Our target is a DUF218 domain-containing protein from Corynebacterium.

Its sequence: MEHELGPIVILGAAQYDGRPSKVLQARLNAALALGTDRHFVTTGSNLPGDRFTEAGVAARYLEVRGATHITALREGHTTGEELDAVKRAFPDIKDITLVTDPYHAPRAWLIARRHGFRATTVTAKDCPIHFPQASWFRCVIHEVGGILALVIPGLTPALHRLERIMRPNWSARHDQLERE

The starting nanobody, numbered sequentially along the chain: QVQLVESGGGLVQAGGSLRLSCAVSGRTDDINAVGWFRQAPGKEREFVAGISAFTGITYVADSAKGRFTISRDNAKNSVYLQMDSLKPEDTALYYCAASTTWNPKRGIKPSEVNYWGQGTQVTVSS

Predicted complex (target, then binder):
């Protein structure tokens, strides 16, 4: 009996006026390389006032490029919220393939495991954020802090404090690099 | 919460035409596909045609291919089913359906439908 491959879940990332950022495009291209007849699940909501969701922009990108089974879940602003949406939409699915950035894959995998998924990660090789950029180091530090907060809940207040210090630079730098 | 209101059903002679309309209201940004199903007396609901909210790509079931055309008007938030060359076998209650899932090679399964309309009757006399 063949083991059924789970849906390919593409976590949300920035979009601009209905156009996926270079980070989101890299994730989507990696997902398409796994096979256009797979079940794609896009996730992610919109910023306040933005008429385009990350999930919707991703779904359009996939369909234009030949994907034939797409579910768009226009929910979630964090990896955890997006995976909650997947669990609600597909309560009987245990196996998923997560497609995300190389530096985010470990934390995304851990969050998925805590949501009850048996996750396999596939990383976006063309991600524009890579070693040794300053933005890459900040993303890695953010990811390490996020993993520590998951494993050691007593550290959560201190890690949230550190995250707030780092977050404005991380978010602004990601947006700047994607636009450039 | 999405609301779907069908109209345009009625009685028509075989070979005739009807245009069904589905007005879509509520949180339409949650909708990824809109389609039409039909249910004849004593039969299960079957998919007729669907249209992607992503691209506007359509899929029409084999039983209706070449005779039925699905289209949308985003300004009016409406989806239309143009039914031509109608046959007595097309007699059914026609339902508008909305889904968060879309497959351009098979349409929408009934299990994938998140919202159903109340239906509009189409009767084709011989």
């Amino acid at each position: 009996m063949e083991h059924e491959l789970g849906p390919i879940v593409i976590l949300g990332a920035a979009q601009y006026d209905g156009r996926p950022s270079k980070v989101l495009q890299a994730r989507l291209n990696a997902a398409l390389a796994l096979g256009t007849d797979r079940h794609f699940v896009t996730t992610g909501s919109n910023l306040p006032g933005d008429r385009f969701t990350e999930a919707g922009v991703a779904a359009r990108y996939l369909e234009v490029r030949g994907a034939t089974h797409i579910t768009a879940l226009r929910e979630g602003h964090t990896t955890g919220e997006e995976l909650d949406a997947v669990k609600r939409a597909f309560p009987d699915i245990k196996d998923i393939t997560l497609v995300t950035d190389p530096y985010h894959a470990p934390r995304a995998w851990l969050i998925a495991r805590r949501h009850g998924f048996r996750a396999t990660t596939v990383t976006a090789k063309d991600c524009p954020i890579h070693f040794p950029q300053a933005s890459w180091f900040r993303c890695v530090i953010h990811e390490v802090g996020g993993i520590l907060a998951l494993v050691i809940p007593g550290l959560t207040p201190a890690l949230h404090r550190l995250e707030r210090i780092m977050r404005p630079n991380w978010s602004a730098r990601h947006d700047q690099l994607e636009r450039e | 919460q999405v609301q779907l209101v069908e109209s345009g059903g009625g009685l028509v002679q075989a070979g005739g035409s009807l245009r069904l309309s589905c007005a879509v209201s509520g949180r339409t940004d949650d909708i990824n596909a809109v389609g039409w199903f039909r249910q004849a007396p004593g039969k299960e609901r079957e998919f007729v045609a669907g249209i992607s909210a992503f691209t506007g790509i359509t899929y029409v079931a084999d039983s209706a291919k070449g005779r039925f055309t699905i289209s949308r008007d985003n300004a009016k938030n409406s989806v239309y089913l143009q039914m031509d060359s109608l046959k007595p076998e097309d007699t059914a209650l026609y339902y508008c359906a909305a889904s968060t899932t879309w497959n351009p090679k098979r349409g929408i399964k009934p299990s994938e439908v998140n919202y159903w309309g109340q239906g509009t009757q189409v009767t084709v006399s011989s």

Every structure and every change in binding you will meet is predicted, not measured.

We begin with W102R/P104Y, both in CDR3. Computationally, this candidate binds very unfavorably compared with the template, our best design so far. The binder's Trp102 hydrogen-bonds to the target's Glu63 and pairs backbone to backbone with its Ile70, while Pro104 rests on the target's Thr68. Arginine might seem a natural partner for glutamate, yet the candidate has no reliable placement, so we cannot tell which swap does the damage.

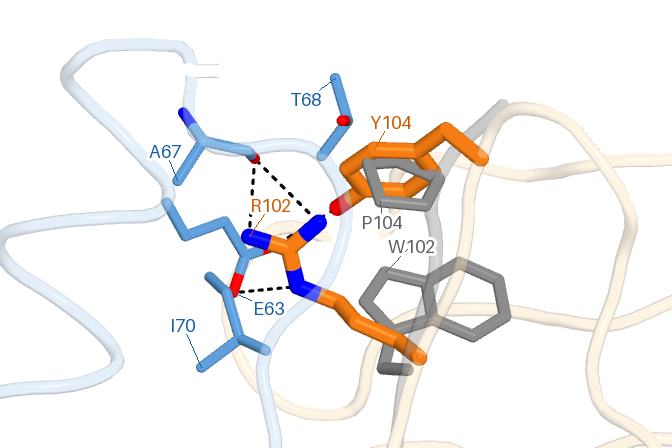
W102R/P104Y near the target's Glu63, Thr68 and Ile70, with old side chains gray, new ones orange and target residues blue. Here and below, any dashes link polar atoms that lie close in one sampled model; a bond that most other predictions lack is treated as absent in the text.

Next comes S52K/T101S. According to the prediction, it makes the binder far worse at holding the target. Ser52 in CDR2 hydrogen-bonds to the target's Glu63, and Thr101 in CDR3 to its Thr71. Serine keeps threonine's hydroxyl, whereas lysine may be too long for a spot that serine fills. No dependable complex emerges to check that idea.

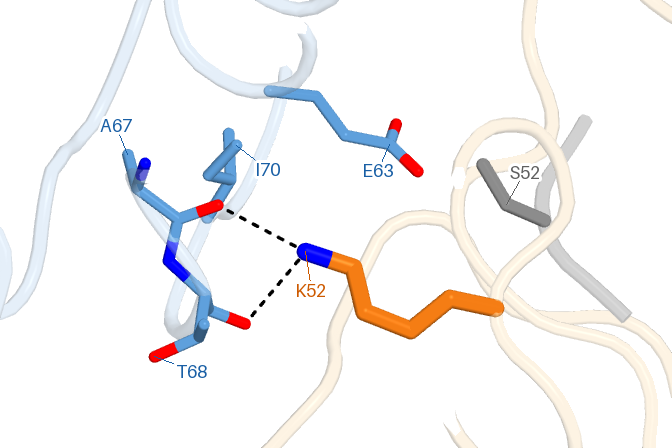
S52K, with the target's Glu63, Thr68 and Ile70.

The predicted binding call for F54R/T100V is a large loss. Phe54 in CDR2 lies against the target's Ala59, Arg60, Ile70 and Ala72, and makes a backbone hydrogen bond with Arg60. The candidate's position is uncertain, but an arginine there would bring positive charge to a largely nonpolar patch beside another arginine. Thr100 in CDR3 bonds to the target's Ala72 through its backbone, which valine could in principle do too.

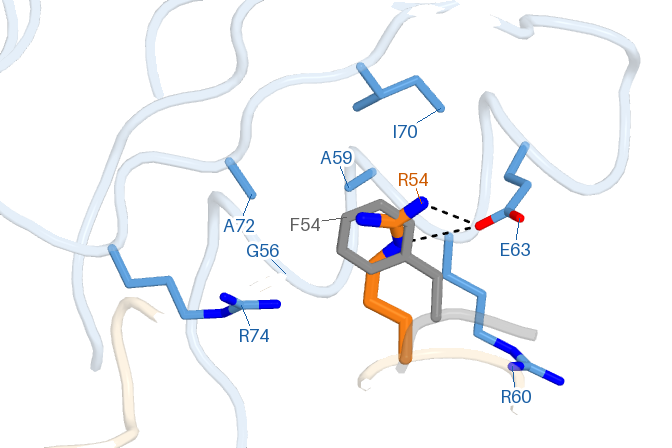
F54R, with the target's Ala59, Arg60, Ile70 and Ala72.

Computationally, the binder carrying T55K/N103Y binds much less favorably than the template. Thr55 in CDR2 both touches and hydrogen-bonds to the target's Glu63, and Asn103 in CDR3 bonds to the backbone of its Thr68. Two compact polar residues become much larger ones, and no convincing binding mode remains. Once again, a positive charge at a position facing Glu63 is no guarantee.

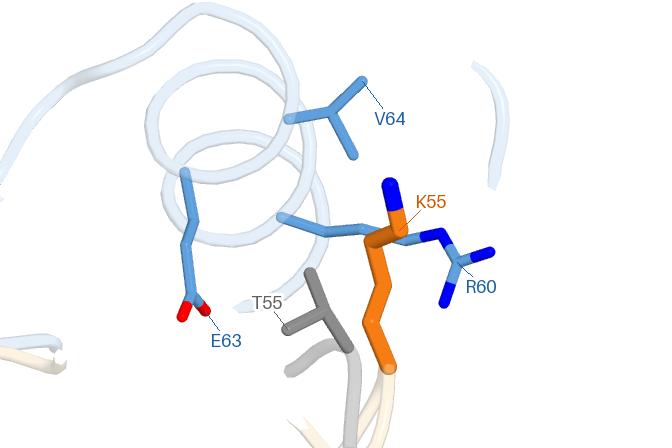
T55K, laid onto the earlier design's pose, with the target's Arg60, Glu63 and Val64.

According to the prediction, N32E/F54E leaves the binder far worse at holding the target. Asn32 in CDR1 hydrogen-bonds to the target's Arg74 and to the backbone of its Ala72. Glutamate cannot donate a hydrogen bond as an amide can, and at position 54 it would place a charge on the nonpolar patch. Either could outweigh attraction to the nearby arginines, though the candidate cannot be placed with confidence.

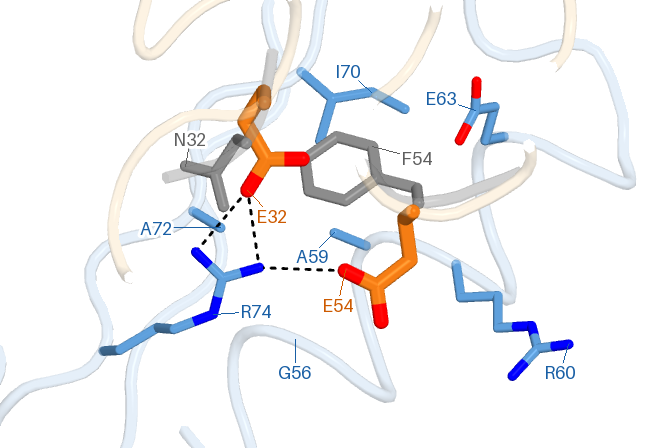
N32E/F54E, with the target's Arg60, Ile70, Ala72 and Arg74.

For N32W/T100S, the computed binding call is a large loss. Both binder positions hydrogen-bond to the backbone of the target's Ala72 in the template, and the new complex is too uncertain to read. Serine is a modest change from threonine, while tryptophan puts a bulky ring where a small amide was. I would suspect the tryptophan, but the swaps are not tested apart.

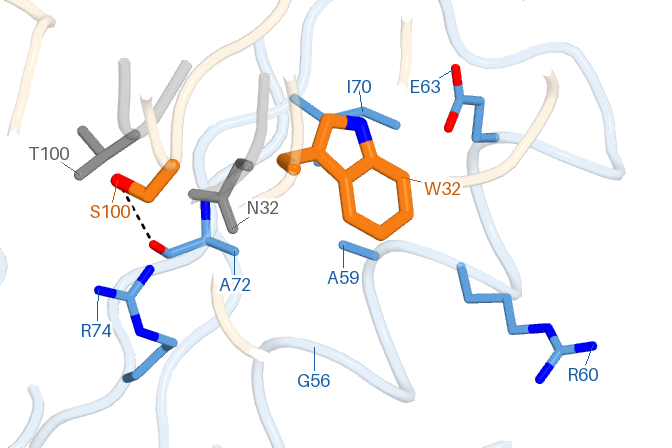
N32W/T100S, with the target's Ile70, Ala72 and Arg74.

Computationally, D30E/T101D binds unfavorably compared with the template. Asp30 in CDR1 only grazes the target's Arg74, and glutamate keeps its charge. At position 101, aspartate removes the hydroxyl that is available to bond with the target's Thr71 and adds a charge that prefers water. That may be the cost, although again we have no trustworthy arrangement to inspect.

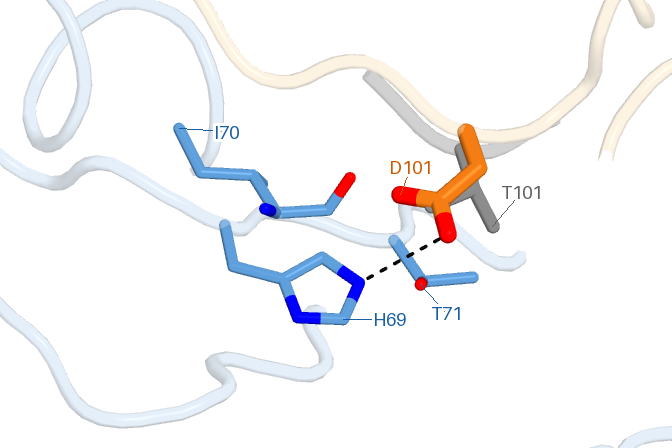
T101D, with the target's His69, Ile70 and Thr71.

According to the prediction, D29Y/F54W makes the binder worse at holding the target. The nanobody shifts. Asp29 in CDR1 had a backbone hydrogen bond with the target's Arg74, whereas Tyr29 just brushes its Arg51. Of the patch that Phe54 covered, Trp54 meets only Arg60. The binder's Asp30 finds the target's Thr53, but the binder's Arg27 ends up near Arg74, positive beside positive. The larger rings may not fit the original seat.

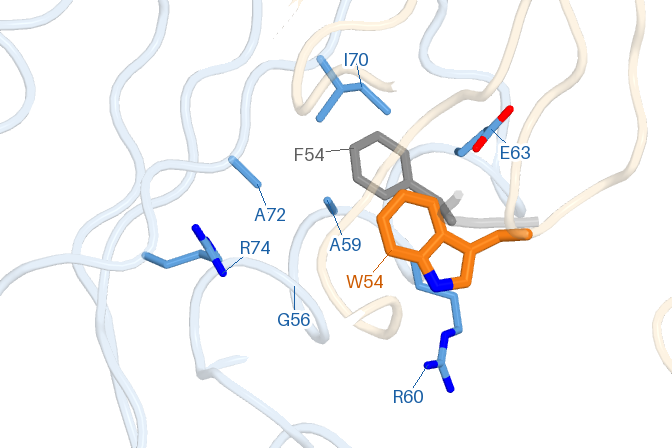
F54W, with the target's Ala59, Arg60, Ile70 and Ala72.

The predicted call for D29W/W102R is a large loss of binding. In the template, these binder positions bond to the target's Arg74 and to its Glu63 and Ile70, respectively, and the candidate gives no credible complex. W102R has now fared badly with two different partners, which casts suspicion on it without isolating it.

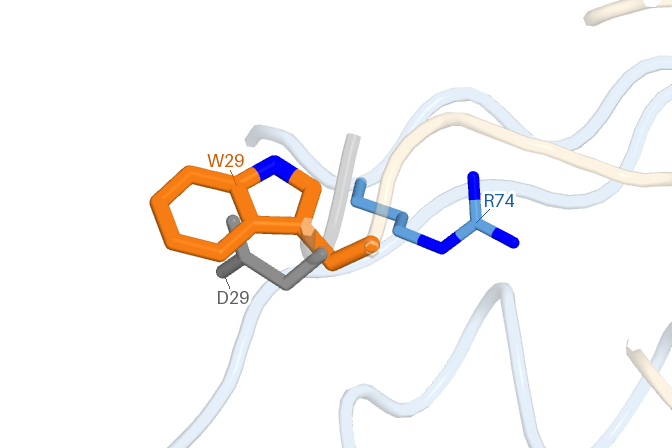
D29W, with the target's Arg74.

Computationally, the binder carrying I31T/I57Y binds far more favorably than the template. Ile31 in CDR1 hardly reached the target's Arg74, and Thr31 has no lasting contact. In CDR2, Tyr57 leans on the target's Glu63, just as Ile57 did. A flat ring may cover that glutamate better, and threonine may suit a position with little to bury, but the contacts do not explain so large a gain. Both swaps go into the template.

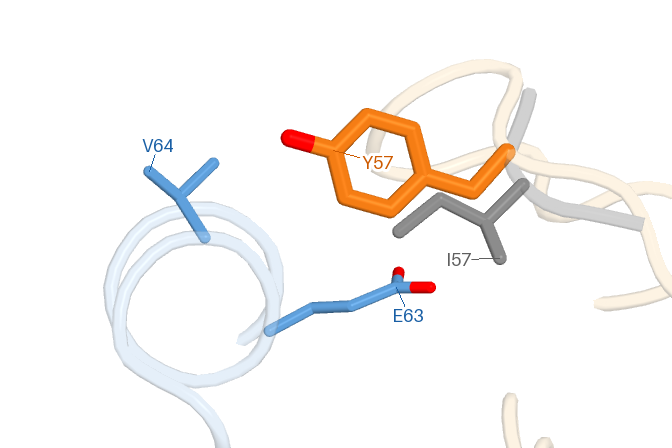
I57Y, with the target's Glu63 and Val64.

According to the prediction, D29Q/P104A makes the binder better at holding the target. In the updated template, Asp29 simply rests against the target's Arg74, whereas Gln29 makes a backbone hydrogen bond with it. Ala104 keeps proline's contact with the target's Thr68 and adds a backbone-to-backbone bond, plausibly because alanine has the amide hydrogen that proline lacks. Nearby, the binder's Asn103 leaves Thr68 for the target's His69, and Lys105 gains a salt bridge with the target's Asp37. Both swaps are carried forward, and they share the credit.

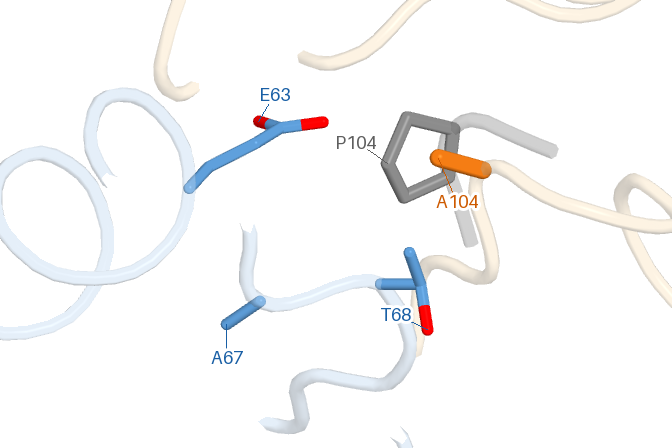
P104A, with the target's Glu63, Ala67 and Thr68.

The computed binding call for S52G/F54L is a loss. Gly52 has no hydroxyl for the target's Glu63, and Leu54 touches Ala59 and Arg60 but loses Ile70, Ala72 and the backbone bond with Arg60. Elsewhere, the binder's Asn32 lets go of Ala72, Trp102 loses its bond to Glu63, and the Lys105 salt bridge breaks. A new hydrogen bond from the binder's Arg106 to the target's His69 apparently cannot make up for this.

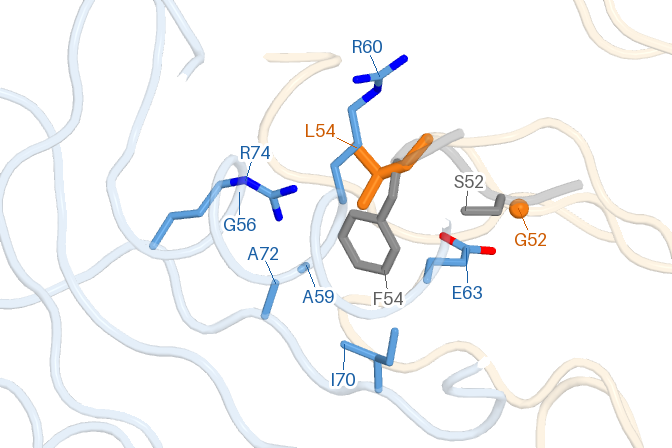
S52G/F54L, with the target's Ala59, Arg60, Glu63 and Ile70.

Computationally, V34M/A53G binds comparably to the template. Position 34 in CDR1 and position 53 in CDR2 make no sustained contact with the target before or after, which probably explains why so little changes. We keep the template.

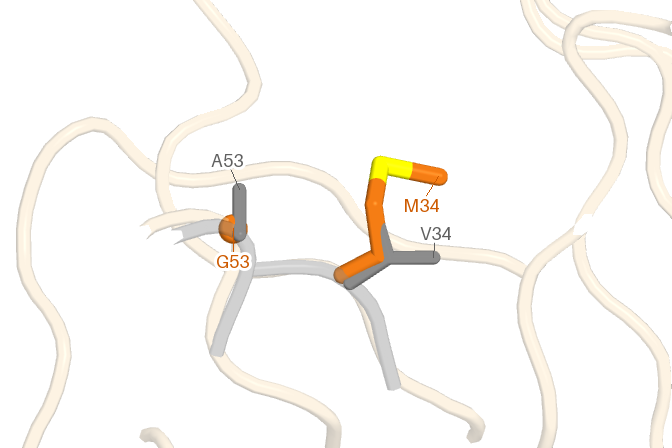
V34M/A53G, with no target residue close enough to be drawn.

According to the prediction, F54G/T55I makes the binder about as good as before at holding the target. Gly54 gives up all the ring's packing but keeps the backbone bond with the target's Arg60. Ile55 spreads across the target's Arg60, Glu63 and Val64, and bonds to Glu63 through backbone. The binder's Thr31 gains a backbone bond with Arg74, Asn32 moves its backbone partner from Ala72 to Ile70 while still touching Ala72, and Trp102 loses its bond to Glu63. So Phe54 is replaceable, perhaps because isoleucine supplies nonpolar contact next door. The template stays.

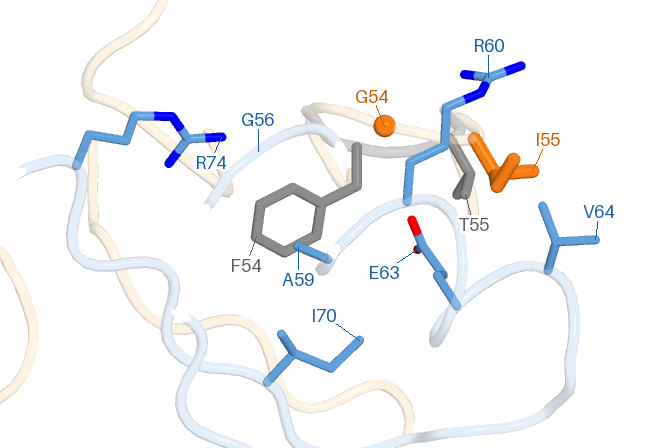
F54G/T55I, with the target's Arg60, Glu63, Val64 and Ile70.

For Y57F/T100Y, the predicted binding call is essentially no change. Phe57 still sits against the target's Glu63, suggesting that the tyrosine hydroxyl matters little. Tyr100 retains the backbone bond with the target's Ala72 and adds contact with its Leu73, for no net benefit. Since position 100 accepts a ring, the earlier losses with valine and serine may owe more to their companion swaps. Neither swap is kept.

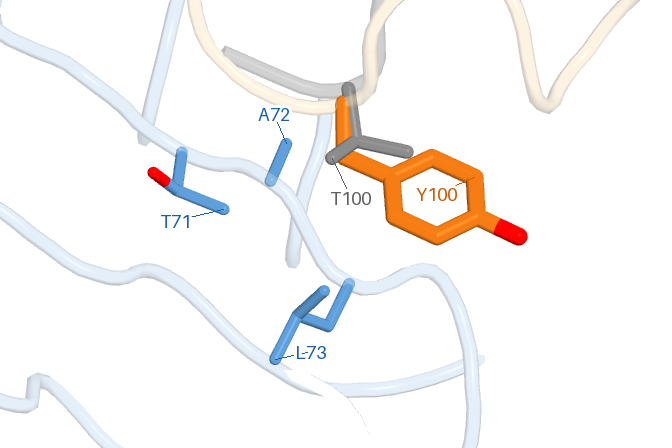
T100Y, with the target's Thr71, Ala72 and Leu73.

The best design overall carries D29Q/I31T/I57Y/P104A. It is predicted to bind far better than the start, with a confidently modelled interface.

Its sequence: QVQLVESGGGLVQAGGSLRLSCAVSGRTQDTNAVGWFRQAPGKEREFVAGISAFTGYTYVADSAKGRFTISRDNAKNSVYLQMDSLKPEDTALYYCAASTTWNAKRGIKPSEVNYWGQGTQVTVSS

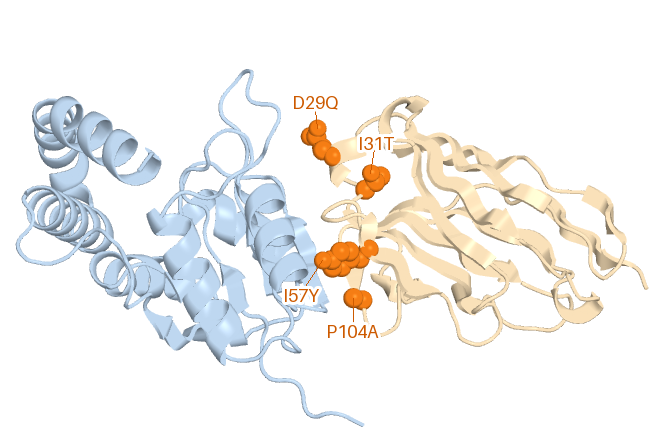
The whole final complex, with the target pale blue, the binder pale orange and the side chains that differ from the start as orange spheres.

So what does this target want? The predictions favor a binder that grips both the helix bearing Glu63 and the stretch from Thr68 to Arg74. On the helix, they favor neutral hydrogen-bonding side chains around Glu63, namely the binder's Ser52, Thr55 and Trp102, along with an aromatic ring at position 57. They also favor nonpolar contact near the target's Arg60, supplied by Phe54 or, about equally well, by Ile55 beside Gly54.

Along the neighboring strand and loops, much of the grip involves backbone: binder positions 100, 102 and 104 pair with the target's Ala72, Ile70 and Thr68. The favored design has alanine rather than proline at 104, threonine at 101 for the target's Thr71, the amides Gln29 and Asn32 by its Arg74, and Lys105 opposite its Asp37. Threonine at 31 arrived with the largest gain, though it makes no steady contact.

The predictions disfavor candidates with lysine or arginine crowded around Glu63, a charge at 54, aspartate at 101, or bulky rings at 29 and 32. Since every swap came with a partner, treat these as cautions about combinations. Here, fit and hydrogen bonding appear to be better guides than simply matching opposite charges.